Scientist: The target is S-adenosylmethionine decarboxylase proenzyme, from Bacteria candidate phyla: MREQALGRHLIVEVFDADPSLLNDAQALEQLLLDAARAAHATVIQSVFHQFSPYGVSGVVVIAESHLAIHTWPEYGYAAIDIFTCGPKMDLDAAIEVIRAGLGGRIFQIEIRRGQGVQSFQCAVGA

The starting design is a 69-residue minibinder: SEEEAKKIIESWIEEGKEFMERVFEAAMKLSPDKEYAINQIIEHVGEGVGLFISMKIRRLLKKLEEEEQ

Predicted complex (target, then binder):
């Protein structure tokens, strides 16, 4: 297959995770930053918010797009998505960091976005 | 109470709005020629926030029903 995908979108669901961790915005921010580093992403900025009384939403903006998380501590559940338009990211390494950090059961699907598109403006820098 | 629930829902909506404004500002630190990457951030983070808030609202409404029984 020589056709180039413009982006890889990994959808990750985590079940039976520790509710205390899922309600800890600082810990989740560190976890996603570690996942981004393991995937060799260039981190631009992270934005995390602790919802009252519980639940976290966050994003790590990377040069190639993002890693995002939304948590429901009351269900032990987190929804994570990782989008990259660069070929250099090691998504398996990112998943392993998330798995080790959250525990629980992980279900994942990768979607290849923009397969066959002639032009695409997701380039890093220059 | 119903009055308390309304105030809680309104606060979640405001929290979501403020979060998305911060997300937008962060996404705009990517150069303007990375429109696709910026759009993916806004789309998928926004979708997650919407689902997140709607599920919180549903749980709150279920608790109100239980209190009335």
């Amino acid at each position: 297959m020589r056709e180039q995908a413009l982006g890889r979108h990994l959808i990750v669901e985590v079940f039976d995770a520790d509710p205390s961790l899922l309600n800890d915005a600082q810990a989740l921010e560190q976890l996603l930053l570690d996942a981004a580093r393991a995937a060799h992403a260039t981190v631009i900025q992270s934005v995390f918010h602790q919802f009252s009384p519980y639940g976290v939403s966050g994003v790590v903006v990377i040069a190639e797009s993002h890693l995002a998380i939304h948590t429901w501590p009351e269900y032990g559940y987190a929804a994570i998505d990782i989008f990259t338009c660069g070929p250099k990211m090691d998504l398996d390494a990112a998943i392993e960091v998330i798995r080790a950090g959250l525990g629980g059961r992980i279900f994942q699907i990768e979607i290849r976005r923009g397969q066959g598109v002639q032009s695409f403006q997701c380039a890093v820098g220059a | 109470s119903e009055e308390e629930a309304k105030k809680i829902i309104e606060s979640w909506i405001e929290e979501g709005k403020e979060f998305m404004e911060r997300v937008f500002e962060a996404a705009m630190k990517l150069s303007p020629d990375k429109e696709y990457a910026i759009n993916q951030i806004i789309e998928h983070v926004g979708e997650g926030v919407g689902l997140f808030i709607s599920m919180k609202i549903r749980r709150l409404l279920k608790k109100l029903e239980e209190e009335e029984q």

How does it sit?

Colleague: Every structure and outcome here is predicted rather than measured. The binder's first helix lays Phe19 across target strand residues including Val47 and His49. Its second helix runs past the target's His66 toward Trp72 and Glu74.

Scientist: Do A37G and G48P weaken or strengthen its grip?

Colleague: They greatly weaken the predicted grip. In the second helix, Ala37 originally touches target Ser65, and Gly48 grazes target His70. The candidate has no reliable placement, perhaps because glycine loosens the helix and proline interrupts its hydrogen bonding. The start remains our incumbent, the best design so far.

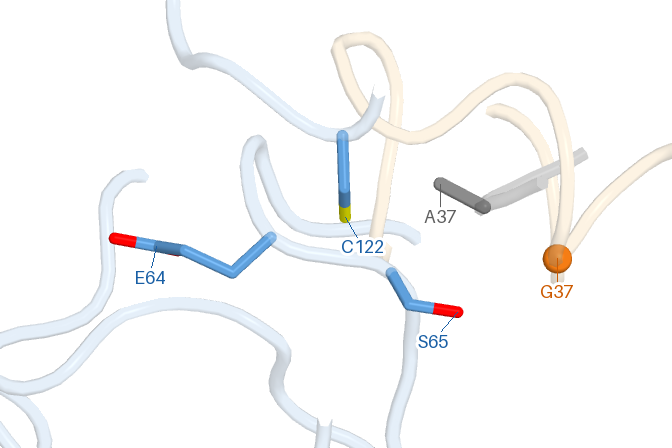
A37G is overlaid on the earlier pose near Glu64 and Ser65, with old side chains gray, new ones orange and target residues blue. These views use one predicted model apiece and draw its polar contacts as dashes; some don't hold up in repeat predictions, and the text doesn't count them.

Scientist: What is the expected outcome of W12L with E15Q?

Colleague: Likely improved, so both carry forward. In the first helix, Leu12 trades tryptophan's hydrogen bond to the target's Ser52 backbone for packing against Phe51. Gln15 keeps glutamate's hydrogen bonds to target His49 and Ser52. Either the nonpolar contact or the removed charge could help.

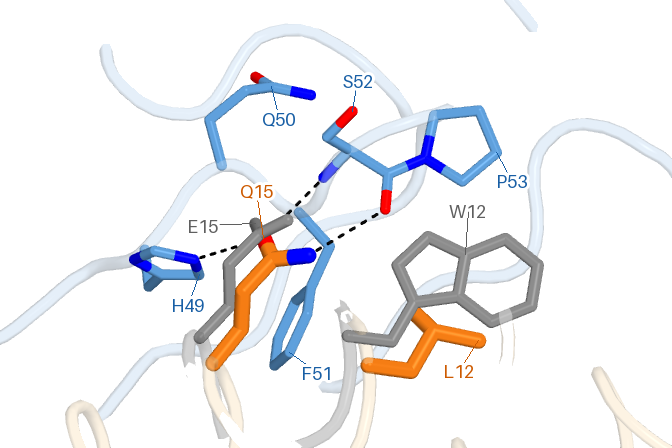
W12L and E15Q appear beside target His49, Phe51 and Ser52.

Scientist: What's the effect of A37M with G48E?

Colleague: Positive, by prediction. Met37 loses alanine's backbone hydrogen bond to target Ser65 but packs more widely, reaching Ala63, Glu64 and Cys85. Glu48 hydrogen-bonds to target His70, which glycine hardly reaches. Better filling of the interface may outweigh repulsion from the target's nearby Asp81. Both mutations are kept.

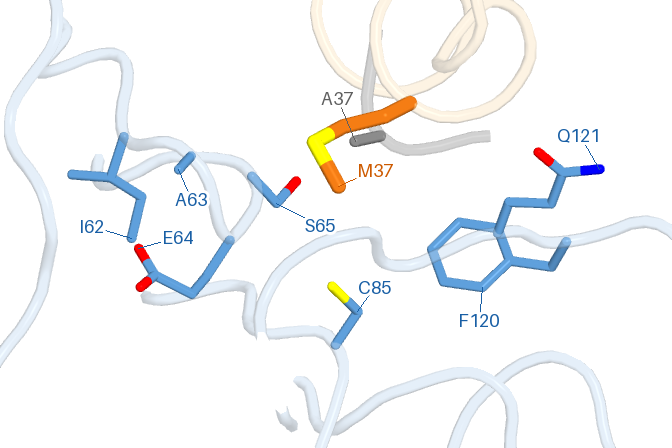
A37M is shown with target Ala63, Glu64, Ser65 and Cys85.

Scientist: Would a candidate with R22L and H44W outcompete the incumbent?

Colleague: No, it is predicted to lose badly. In the first helix, Leu22 still touches target Val47 but cannot make arginine's hydrogen bond to the Phe48 backbone. In the second, Trp44 keeps histidine's contact with target Phe83 and adds His9 and Arg113. The missing bond or the extra bulk may be responsible.

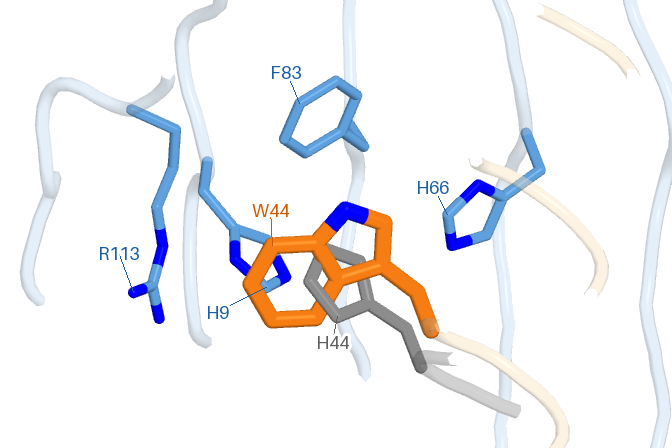
H44W sits among target His9, Phe83 and Arg113.

Scientist: Do H44M, E48T, K56L and R59N loosen or tighten the hold?

Colleague: They loosen the modelled hold considerably. Met44 broadens its packing, and Thr48 still bonds to target His70. Further along that helix, Asn59 retains a hydrogen bond to target Tyr75. Leu56, however, exchanges lysine's salt bridge with target Glu74 and bond to the Thr71 backbone for contact with Tyr54. Removing two positive charges near a glutamate could be costly.

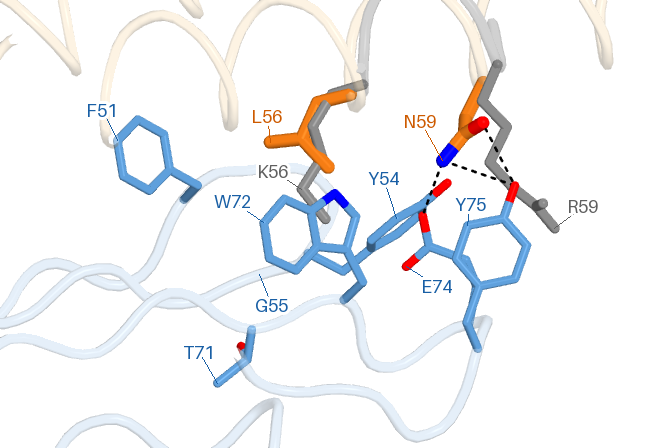
K56L and R59N appear with target Tyr54, Thr71, Glu74 and Tyr75.

Scientist: Give me the expected outcome of L30Y with R59E.

Colleague: Likely impaired. In the binder's loop, Tyr30 extends beyond leucine's contact with target Val61, bonding to the Ile62 and Ser65 backbones, but binder Lys34 loses its bond to target Ala63. Glu59 gives up arginine's packing on target Glu74 and Tyr75, possibly through charge repulsion.

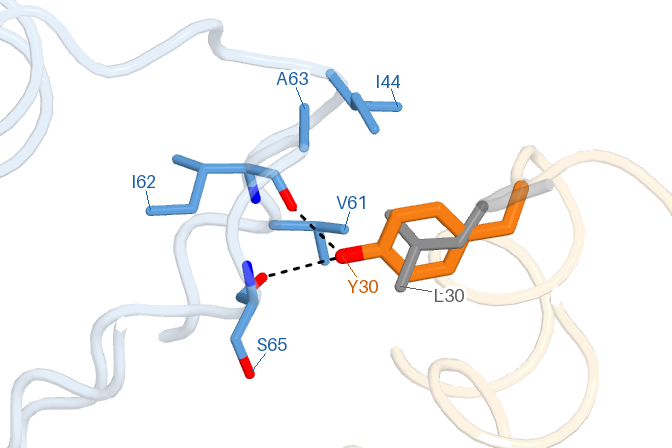
L30Y is drawn with target Val61, Ile62 and Ser65.

Scientist: Briefly, what's the effect of V49I with R58E?

Colleague: Neutral, as computed, so neither is kept. In the second helix, Val49 only brushes target His70, whereas Ile49 meets target Phe51. Binder Phe19 meanwhile loses target Phe48, perhaps offsetting that gain. Position 58 makes no lasting contact either way.

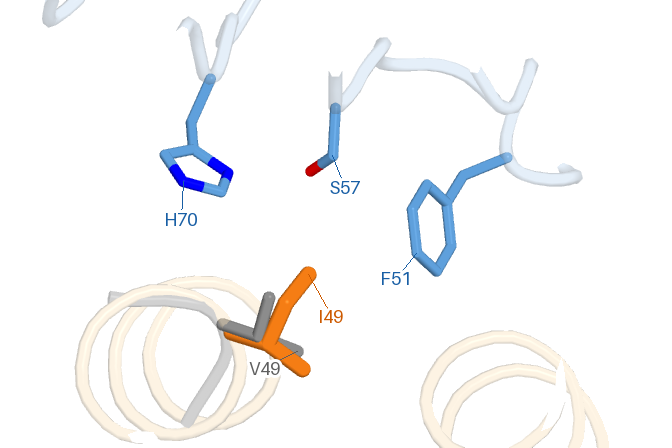
V49I appears near target Phe51 and His70.

Scientist: Would K34I, I41A, E48R and K56I together beat the incumbent?

Colleague: No, they would plausibly lose by a wide margin. No dependable pose emerges. The replaced residues engage the target's Ala63, His66, His70 and Glu74, respectively, so several supports may vanish at once.

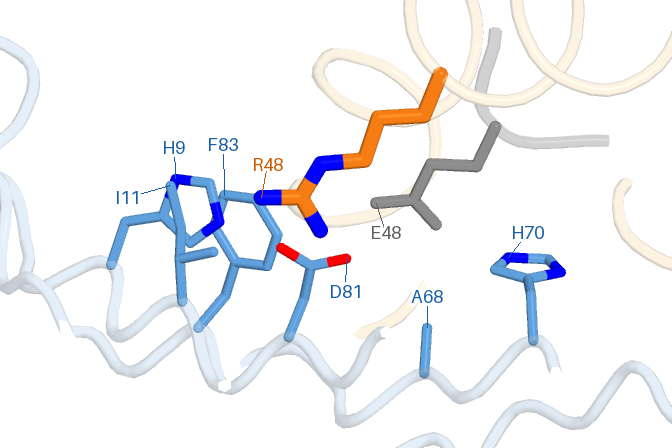
E48R is overlaid on the earlier pose near target His70 and Asp81.

Scientist: Does V49I with R59Y weaken or strengthen the grip?

Colleague: Neither, the predicted grip is essentially unchanged, and the incumbent stays. Ile49 again reaches target Phe51 while binder Phe19 loses target Phe48. Tyr59 preserves arginine's packing against target Glu74 and Tyr75 without its hydrogen bond, suggesting that bond is dispensable.

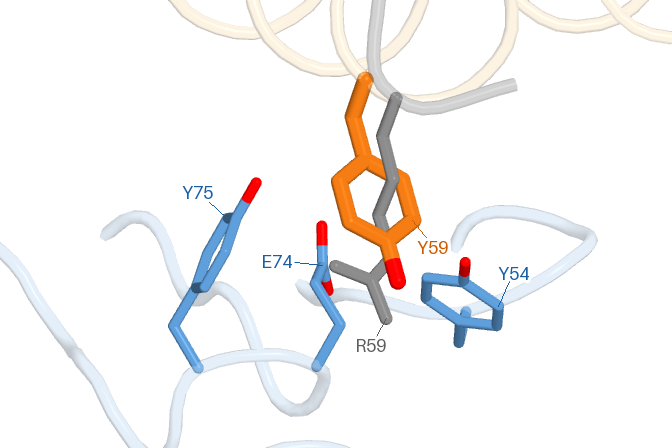
R59Y is shown beside target Tyr54, Glu74 and Tyr75.

Scientist: What should I expect from L12Q with G16F?

Colleague: Likely much impaired binding. Gln12 replaces leucine's now glancing contacts with a bond to the target's Ser52 backbone. Phe16, like glycine, scarcely touches target Phe51. Binder Lys34 and Lys56 lose their bonds to target Ala63 and Thr71, so the bulky ring may disturb how the helices sit.

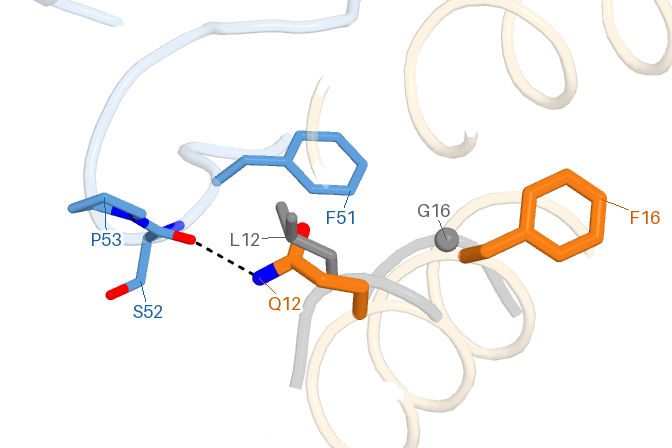
L12Q and G16F appear with target Phe51, Ser52 and Pro53.

Scientist: In short, what does I41V with E48G do to binding?

Colleague: The predicted effect is strongly negative. Val41 retains isoleucine's contact with target His66. Gly48 loses the hydrogen bond to target His70, and binder Phe52 stops packing there too. That suggests the His70 contacts matter, although glycine's flexibility or valine's smaller size could contribute.

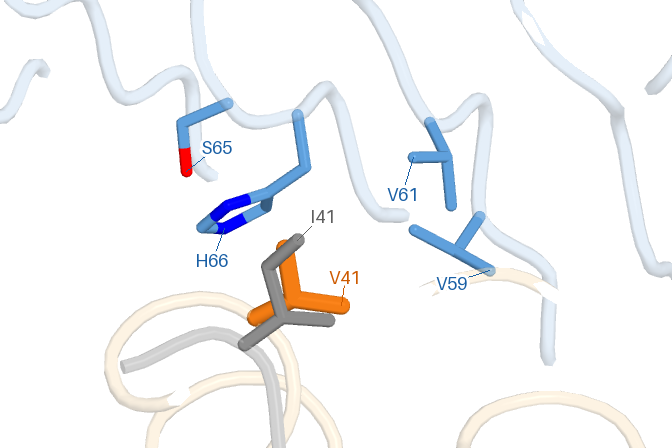
I41V is drawn near target Val61, Ser65 and His66.

Scientist: Would I8Y with H44E outcompete the incumbent?

Colleague: No, it is expected to fall far behind. Ile8, early in the first helix, skims target Pro53, and binder His44 rests on target Phe83. Neither replacement holds a contact, and the binder shifts. A carboxylate may be poorly suited to the aromatic surface facing position 44.

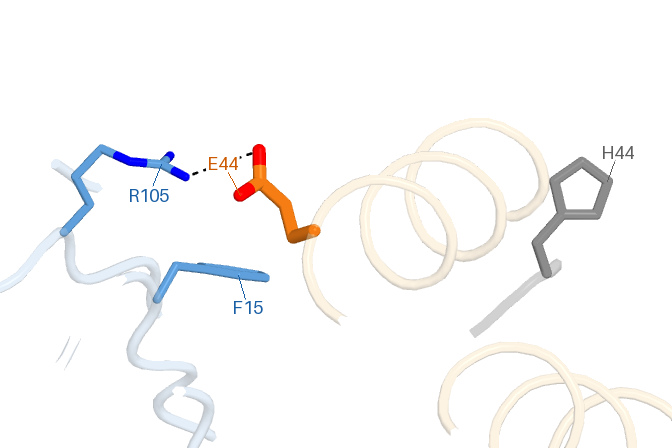
H44E appears near target Phe15 and Arg105, with the old binder overlaid on the new pose.

Scientist: Do Q15A, G16D, D33N and R59M weaken or strengthen binding?

Colleague: They weaken predicted binding sharply, leaving no trustworthy pose. Ala15 cannot reproduce glutamine's side-chain hydrogen bonding around target His49 and Ser52, nor Met59 arginine's bond to target Tyr75. Binder loop residue Asp33 has no stable contact to lose. The four effects cannot be separated.

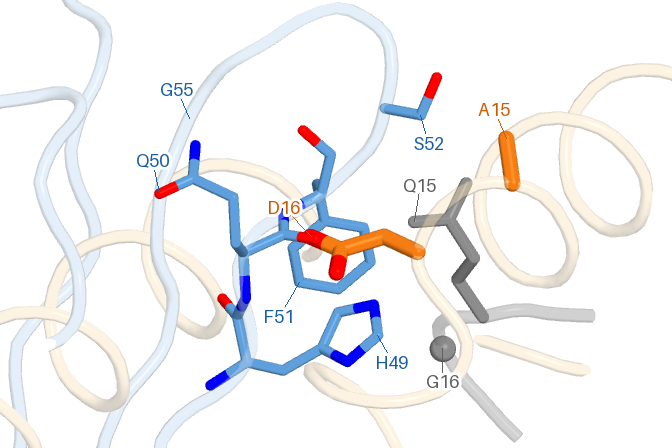
Q15A and G16D are overlaid on the earlier pose near target His49, Phe51 and Ser52.

Scientist: Report the expected outcome of Y36D, H44I, R58E and R59Y.

Colleague: Likely improved, and all four carry forward. Ile44 adds target His66 to histidine's Phe83 contact. Tyr59 drops arginine's hydrogen bond but packs against target Tyr54 as well as Glu74 and Tyr75. Positions 36 and 58 lack steady contacts before and after. Broader packing may help, but no single mutation earns the credit.

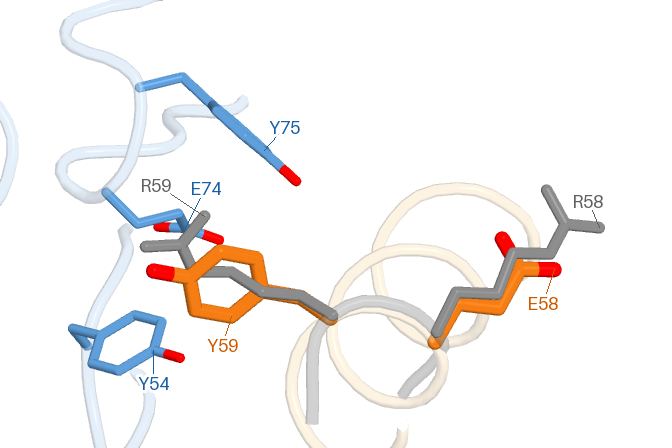
R59Y and R58E are shown with target Tyr54, Glu74 and Tyr75.

Scientist: What's the effect of I8Q with K62R?

Colleague: Neutral, by prediction, so the incumbent stands. Gln8 loses isoleucine's packing on target Pro53, which seems to matter little. Position 62, late in the second helix, has no persistent partner with either side chain.

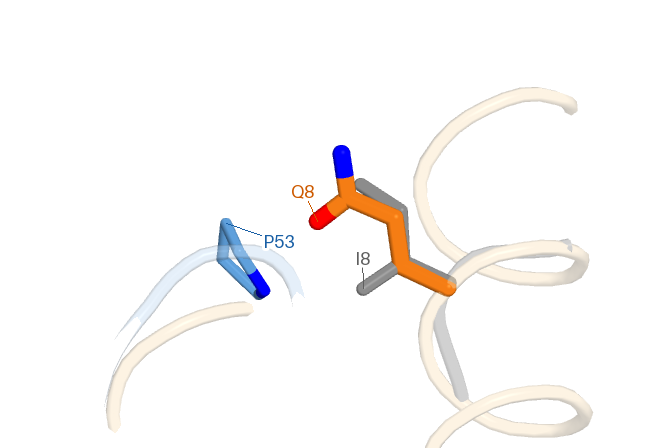
I8Q appears beside target Pro53.

Scientist: Would V23P, A26R, Q40I and V49I outdo the incumbent?

Colleague: No, they would plausibly lose heavily, with no convincing placement. Proline may kink the first helix where Val23 meets target Val47 and Val59, and arginine may crowd Ala26's spot against target Gln45. Binder Gln40 and Val49 have little contact to lose.

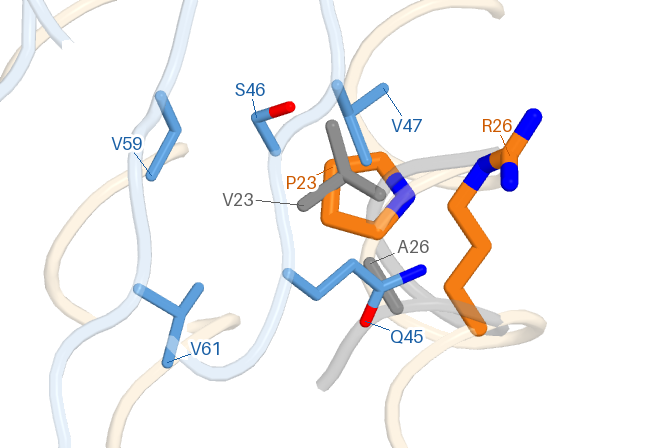
V23P and A26R are overlaid on the earlier pose near target Gln45, Val47 and Val59.

Scientist: Does I44H with E58K loosen or tighten the grip?

Colleague: Neither, the modelled grip is about the same, and neither is kept. His44 loses target His66 but retains Phe83, while position 58 still has no steady partner. This argues against isoleucine alone explaining the earlier gain.

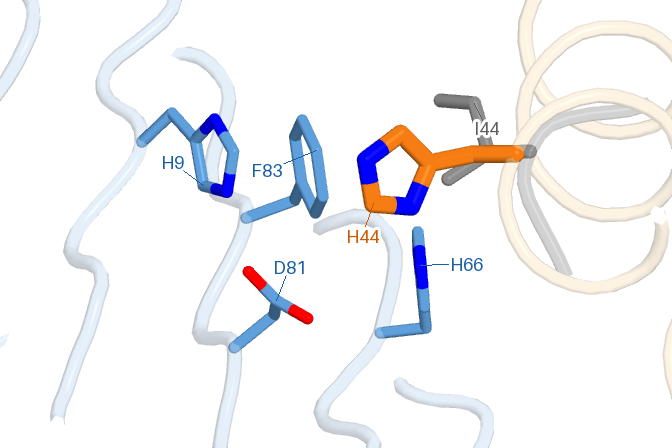
I44H is drawn with target His66 and Phe83.

Scientist: What is expected of D36V, M37Y, I53V and K56F?

Colleague: Likely severely impaired binding, with a shifted pose. Tyr37 touches target Cys85 instead of Glu64 and Ser65, Val53 nearly loses target Phe51, and position 36 remains unengaged. Phe56 meets target Pro53 and Tyr54 but forfeits lysine's salt bridge and hydrogen bond, a plausible part of the cost.

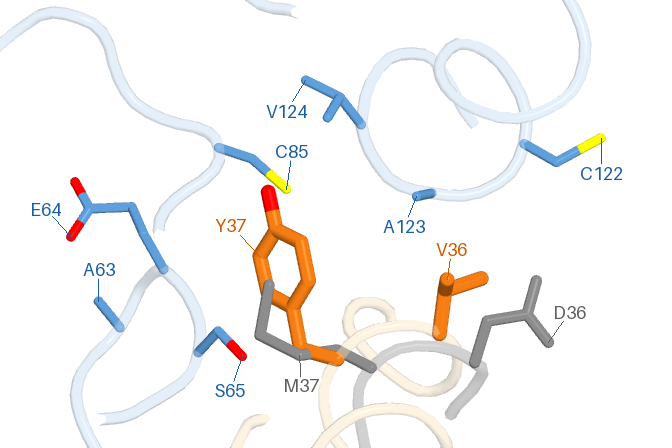
M37Y and D36V appear near target Glu64, Ser65 and Cys85.

Scientist: Which design is best overall?

Colleague: The one carrying W12L, E15Q, Y36D, A37M, H44I, G48E, R58E and R59Y. It has a confidently modelled interface and is predicted to bind far better than the start: SEEEAKKIIESLIEQGKEFMERVFEAAMKLSPDKEDMINQIIEIVGEEVGLFISMKIEYLLKKLEEEEQ

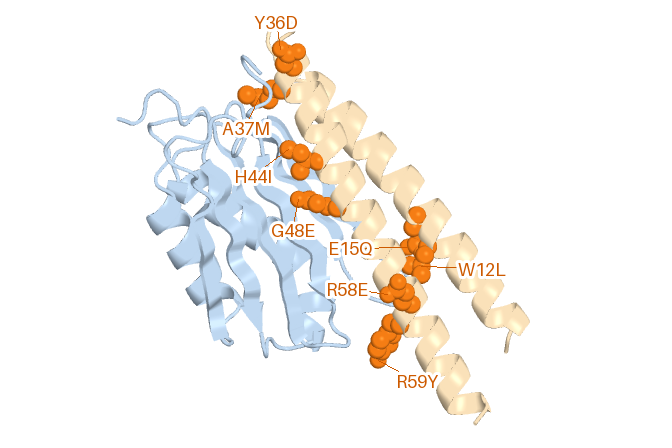
The final complex shows the target in pale blue, the binder in pale orange and the changed side chains as orange spheres.

Scientist: So what does this target want from a binder?

Colleague: On the first helix, the predictions favor hydrophobic Phe19 and Val23 over the target's Val47 and Val59, with binder Gln15 and Arg22 supplying hydrogen bonds. On the second, they favor flexible Met37 against target Glu64 and Ser65, Glu48 bonding to target His70, and aromatic Phe52 against target Phe51 and Trp72. Position 44 accepts isoleucine or histidine, and position 59 tyrosine or arginine. Positively charged Lys56 pairs with target Glu74, and every candidate replacing it fares far worse, though always alongside other mutations.

With that same caveat, the predictions disfavor putting proline or glycine into the helices, enlarging Gly16, placing a negative charge at 44 or 59, and trading polar anchors for bulk.